Client: What surface of the target does this minibinder cover?

Consultant: The target is an HTH hxlR-type domain-containing protein from Chloroflexota, and the site spans helices, strands and loops that mix charged, polar and hydrophobic side chains. All structures and binding effects here are computed, and none has been tested experimentally.

Client: Here is the target: MPEACATTPMGRAIRLIGDAWILLIIINLLRGPKRFNELQAFMGHISSKTLTQRLRVLEEMGFVQRRAFLEIPPRVEYHLTEKGQEFGEVIAAIEQFAQKNLSGLVEATKTGEPL

And the 75-residue starting binder: SYAEARAIMISLKKEAQRIMDLYKGGKVTKEDLEAGKKFIKAAEKKLDELGVDDPQYYSFLEIFDVMLDYLLAQQ

This is the structural model for those sequences.
Amino acid sequence: MPEACATTPMGRAIRLIGDAWILLIIINLLRGPKRFNELQAFMGHISSKTLTQRLRVLEEMGFVQRRAFLEIPPRVEYHLTEKGQEFGEVIAAIEQFAQKNLSGLVEATKTGEPL
Amino acid sequence: SYAEARAIMISLKKEAQRIMDLYKGGKVTKEDLEAGKKFIKAAEKKLDELGVDDPQYYSFLEIFDVMLDYLLAQQ
């Protein structure tokens, strides 16, 4: 318990929000389900190992689930759970803050692309 | 090395095919599926040790892992 920040709900939220890869995964999944390679392409130079690790964290926390589609060829998609969809309000708050306070530094885009 | 990573992928594909053949024949067991899970863990560990970051390998690992979870749920 000496590491109380890491073990509290607020501490866990800070670790998620402070991880750009986790935020980018959620941003992309808010737009709909994605395959592994689609996520990686949207996220730039994330390694496959790092993407796998972040997806596992999100799955273990109940924000993301994997779904298999037994078609030809087979595929796996990643989906936000209902719990993960609630993260959308956090993303919206970040977007509103960025539009209000950072638009002079970044040309406004529909997605609020980072600098 | 590249050759070692390729050998791992070939072995993974053979293991996945072996399990699917057993499934189609109505002969797959829980032990077969658990062996497949161990195979995935060993392959992932080896790919990490080799420093391989090819998304094709990681995508196949995820497909195989989810397939095994689906089949285990039917047991």

The first mutant has Asp53Glu in a binder loop and Asp69Glu in helix 3. What happens?

Consultant: The starting design has no reliable docking position, so its residues have no assignable contacts. Predicted affinity decreases. With both acids lengthened, the placement stays uncertain and offers no explanation.

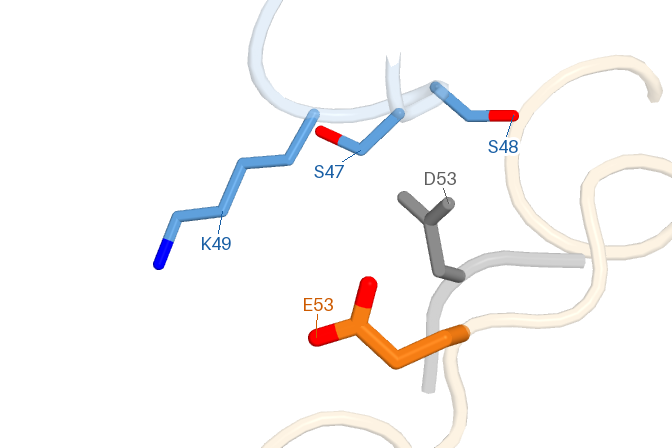
Binder Asp53Glu, old side chain gray and new orange, with target Ser47, Ser48 and Lys49 in blue. Only one of the repeated predictions is pictured each time, with dashes for its possible hydrogen bonds; the text counts only contacts that most of the models share.

Client: What about Asp53Glu with Asp65Tyr and Tyr70Arg in helix 3?

Consultant: That combination is computed to be unfavorable. Helix 3 loses an acid and gains a base, but without a dependable pose I cannot link this to the result.

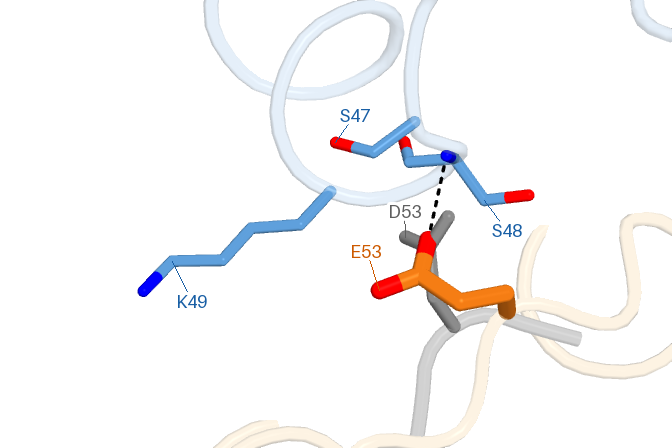
Binder Asp53Glu with target Ser47, Ser48 and Lys49.

Client: And Glu44Tyr in helix 2, with Tyr58Gln in helix 3?

Consultant: Predicted affinity decreases relative to the start. One aromatic ring is added and another removed, and the docking remains unresolved.

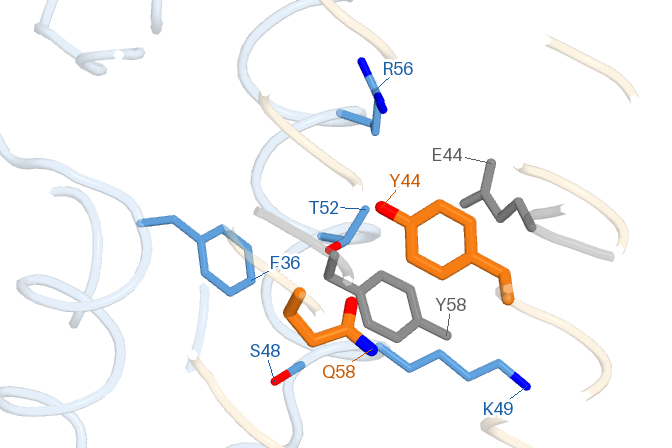
Binder Tyr58Gln and Glu44Tyr with target Phe36, Ser48, Lys49, Thr52 and Arg56.

Client: How do Ile63Leu and Tyr70Phe fare, both in helix 3?

Consultant: Predicted affinity is about unchanged. Both substitutions roughly preserve size, and no clear pose emerges. The start remains the best design so far.

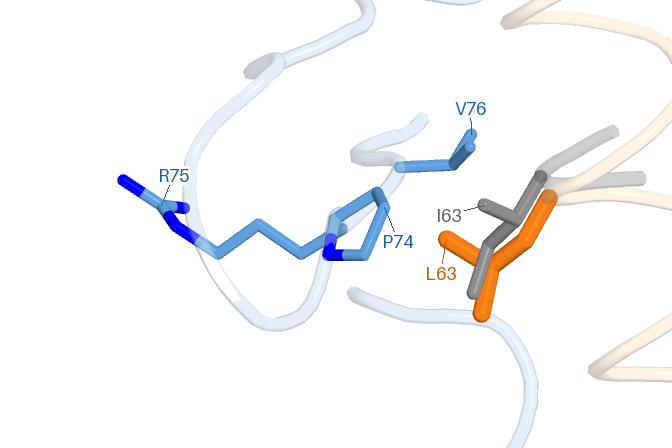
Binder Ile63Leu with target Pro74, Arg75 and Val76.

Client: Suppose two side chains are shortened, through Glu44Asp and Asp53Ser?

Consultant: The pair is computed to be unfavorable. Serine removes a charge from the loop, though there are no trustworthy contacts to show whether that matters.

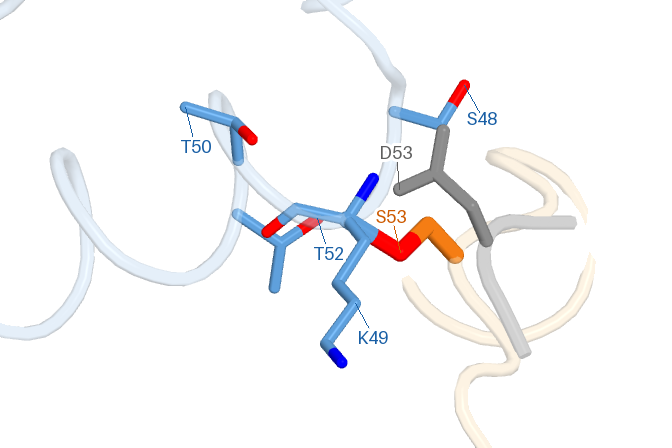
Binder Asp53Ser, the old binder laid onto the new pose, with target Ser48, Lys49, Thr50 and Thr52.

Client: What of Pro55Gly, Tyr58Trp and Ile63Leu along helix 3?

Consultant: Together they decrease predicted affinity. Glycine loosens the backbone and tryptophan adds bulk, but the binder is still not reliably placed, so the cause is unknown.

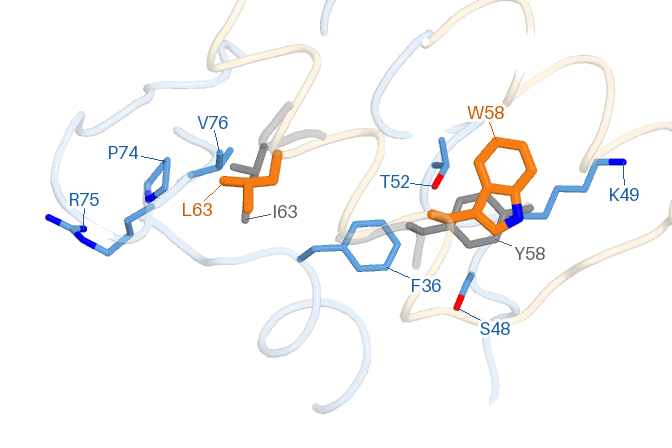
Binder Tyr58Trp and Ile63Leu with target residues including Phe36, Lys49, Pro74 and Arg75.

Client: And Pro55Trp with Ile63Val?

Consultant: This mutant is computed to be roughly neutral. A large ring early in helix 3 and a smaller branched residue further along leave the pose undetermined.

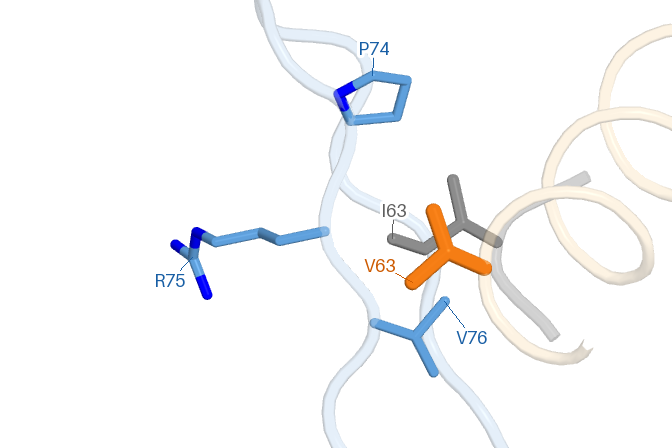
Binder Ile63Val with target Pro74, Arg75 and Val76.

Client: What does Asp32Glu in helix 2 do alongside Asp53Glu?

Consultant: Predicted affinity decreases, again without interpretable contacts. Every mutant with Asp53Glu has lost ground, although it never appears alone. The starting sequence is kept.

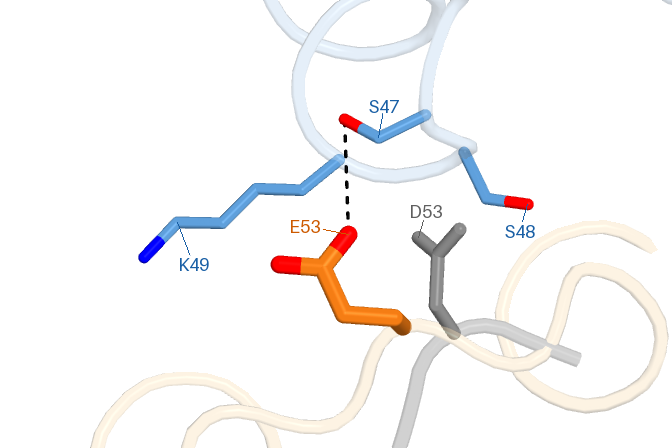
Binder Asp53Glu with target Ser47, Ser48 and Lys49.

Client: How about Val66Gly and Tyr70Glu in helix 3?

Consultant: Neither old residue has assignable contacts. The modelled interface improves greatly, and the binder now takes a well-defined position. Its Gly66 grazes target Arg66, Ala68 and Val76, while its Glu70 rests against target Leu70. Glycine usually costs helix stability, but removing the valine may let this helix approach the target's strands. Replacing the tyrosine ring could also relieve crowding, so neither substitution gets sole credit. Both are carried forward.

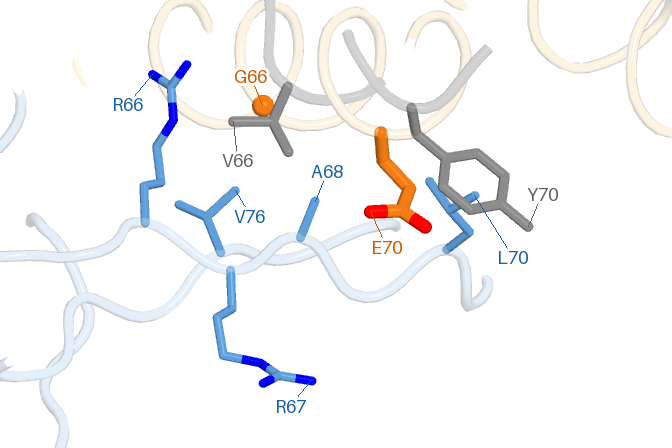
Binder Val66Gly and Tyr70Glu with target Arg66, Arg67, Ala68, Leu70 and Val76.

Client: On that background, what about Glu34Lys, Pro55Gly and Leu71Ile?

Consultant: Binder Glu34, in helix 2, has no persistent target contact. In helix 3, Pro55 lies against target Gln40 and Leu71 against target Leu70. Predicted affinity increases, making this the best design so far.

The Gly55 backbone now hydrogen-bonds to target Ser48, Ile71 only brushes Leu70, and Lys34 finds no steady partner. The new bond may outweigh the lighter packing and a new approach of binder Glu62 to the similarly charged target Glu59, but the three effects cannot be separated.

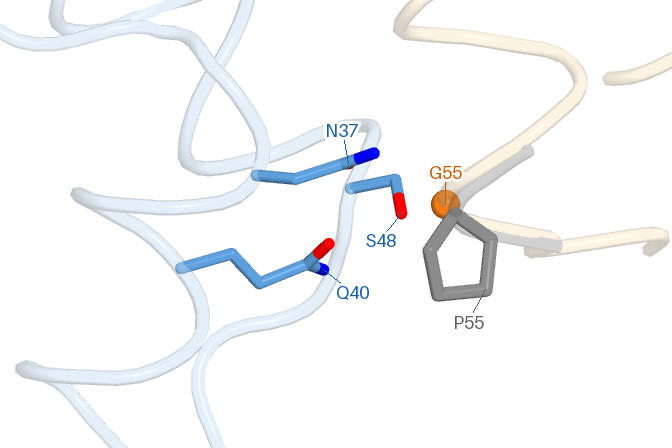
Binder Pro55Gly with target Asn37, Gln40 and Ser48.

Client: What follows from Lys24Gln in helix 1 and Phe39Lys in helix 2?

Consultant: Binder Lys24 leans on target Ile72, whereas Phe39 makes no lasting contact. The pair is computed to be favorable and joins the best design so far. Gln24 merely skims Ile72 and Lys39 does not engage the target, so the contacts do not explain the gain.

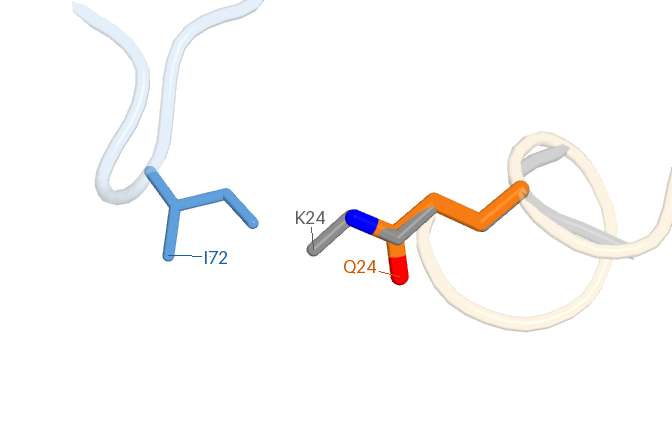
Binder Lys24Gln with target Ile72.

Client: And Glu44Val with Asp53Asn?

Consultant: Binder Glu44 forms a salt bridge with target Arg56. Binder Asp53 nestles against target Ser47 and Ser48, hydrogen-bonding to the Ser48 side chain and to the backbone of Ser48 and Lys49. The modelled interface deteriorates.

Val44 loses the bridge. Asn53 keeps the packing and the bonds to the target backbone, but its other bond to Ser48 now comes from its own backbone. Removing two acids near target Arg56 and Lys49 probably weakens the charge match.

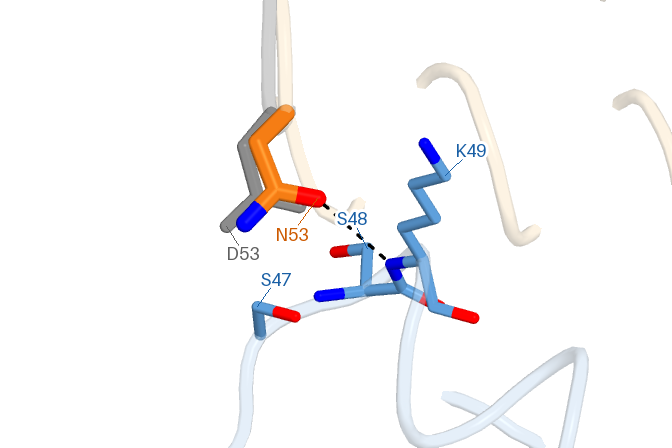
Binder Asp53Asn with target Ser47, Ser48 and Lys49.

Client: What if Gly66Val and Glu70Tyr restore the original residues?

Consultant: Binder Gly66 lightly contacts target Arg66, Ala68 and Val76, and Glu70 meets target Leu70. Predicted affinity decreases sharply, and the defined pose disappears. The substitutions gained since cannot compensate, which supports the idea that this stretch of helix has little room for bulk.

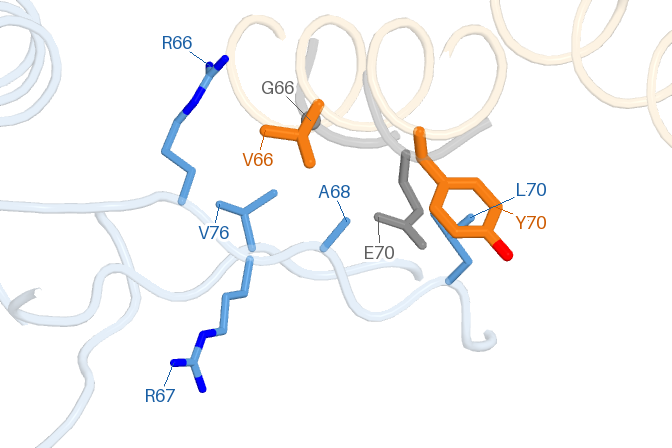
Binder Gly66Val and Glu70Tyr with target Arg66, Arg67, Ala68, Leu70 and Val76.

Client: How does a mutant with Asp53His and Asp69Gln compare?

Consultant: Binder Asp53 holds its hydrogen bonds to target Ser48 and Lys49, and Asp69 makes a salt bridge with target Arg66. The change is computed to be strongly unfavorable.

His53 touches Lys49 and bonds to Ser48 through its own backbone, but the aspartate's network is gone. Gln69 offers Arg66 only a hydrogen bond, and binder Asp48 no longer packs against Lys49. Poorer loop fit and lost charge pairing may both contribute.

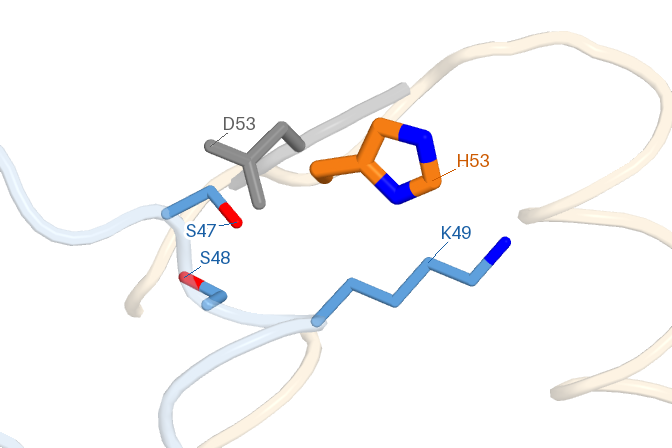
Binder Asp53His with target Ser47, Ser48 and Lys49.

Client: What about Asp53Thr with Glu70Met?

Consultant: Beforehand, binder Asp53 engages target Ser47 through Lys49, and Glu70 sits on target Leu70. The modelled interface deteriorates markedly.

Met70 contacts target Ala68 as well as Leu70, yet Thr53 hardly reaches Ser48. Binder Gly55 loses its bond to Ser48, while binder Tyr58 and Met20 lose their packing with target Lys49 and Pro74, respectively. A neutral, branched threonine plausibly fails to anchor the loop, though methionine may share the blame.

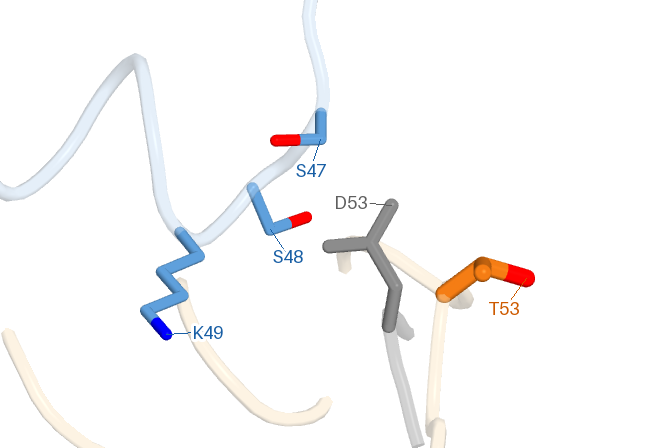
Binder Asp53Thr with target Ser47, Ser48 and Lys49.

Client: And Gln56Ser with Glu62Asp, in helix 3?

Consultant: Binder Gln56 just brushes target Asn37. Binder Glu62, though near target Glu59, packs against Phe36, forms salt bridges with Arg56 and Arg66, and hydrogen-bonds to Tyr78, all on the target. Here predicted affinity decreases.

Asp62 retains Arg66 and Tyr78 as partners but loses Arg56 and Phe36. Ser56 has no steady contact, and binder Ser59 also leaves Phe36. Aspartate keeps the charge but is probably too short to span both arginines.

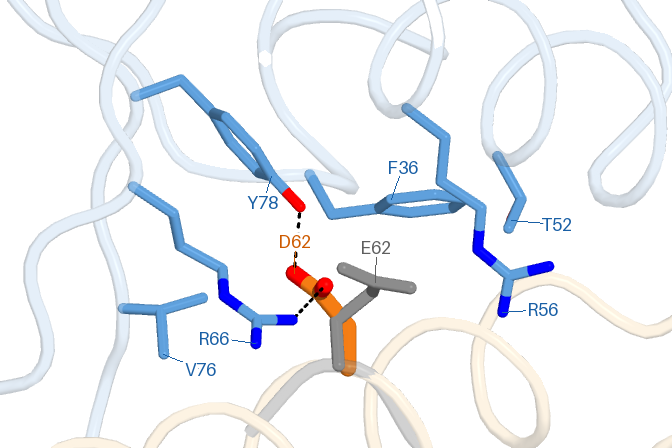
Binder Glu62Asp with target Phe36, Thr52, Arg56, Arg66, Val76 and Tyr78.

Client: What happens with Glu44Pro and Glu62Tyr?

Consultant: Both glutamates pair with target Arg56, and Glu62 also reaches target Arg66, Phe36 and Tyr78. This mutant is computed to be highly unfavorable and can no longer be placed reliably. Neither replacement can form a salt bridge, proline may distort helix 2, and tyrosine may crowd the site; any of these could contribute.

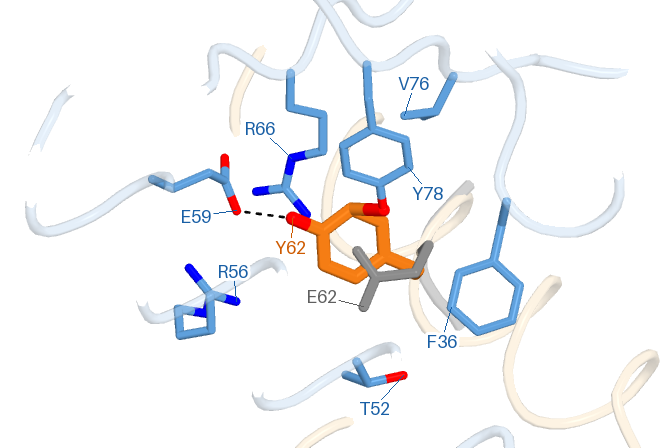
Binder Glu62Tyr with target residues including Phe36, Arg56, Glu59, Arg66 and Tyr78.

Client: Which design is best overall?

Consultant: The one carrying Lys24Gln, Glu34Lys, Phe39Lys, Pro55Gly, Val66Gly, Tyr70Glu and Leu71Ile. Its predicted affinity is far above that of the start, and its interface is modelled with confidence.

Its sequence is: SYAEARAIMISLKKEAQRIMDLYQGGKVTKEDLKAGKKKIKAAEKKLDELGVDDGQYYSFLEIFDGMLDEILAQQ

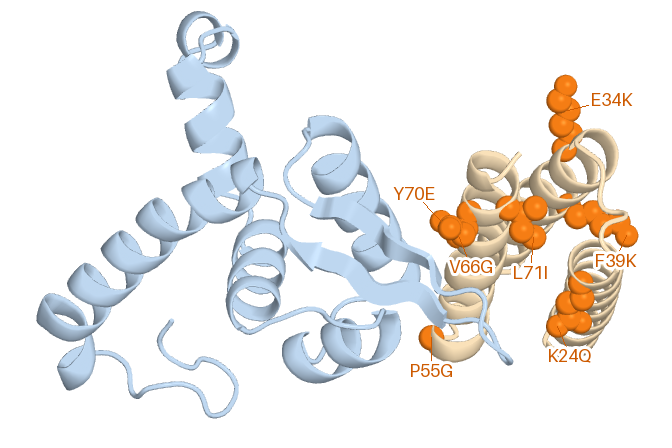
The final complex, with the target pale blue, the binder pale orange and side chains that differ from the start as orange spheres.

Client: So what does this target want from a binder?

Consultant: The predictions favor acids facing its basic residues: binder Glu44 with target Arg56, Asp48 with target Lys49, and Asp65 and Asp69 with target Arg66. Binder position 62 appears to need the reach of glutamate to join both arginines. Position 53 suits aspartate, bonding to target Ser48 and Lys49, with the backbone of binder Gly55 adding a bond nearby.

Packing surrounds these polar contacts. Binder Tyr58 and Ser59 cover target Phe36, Met20 and Ile63 meet target Pro74, and Tyr23, Met67 and Glu70 gather around target Leu70, although their individual worth is not established. The largest predicted gain comes with glycine at binder position 66 and glutamate at 70 together.

The predictions argue against restoring valine and tyrosine there, replacing Asp53, shortening Glu62, or removing the acids that face the arginines. Each warning rests on combined substitutions, so the part played by any single residue remains an inference.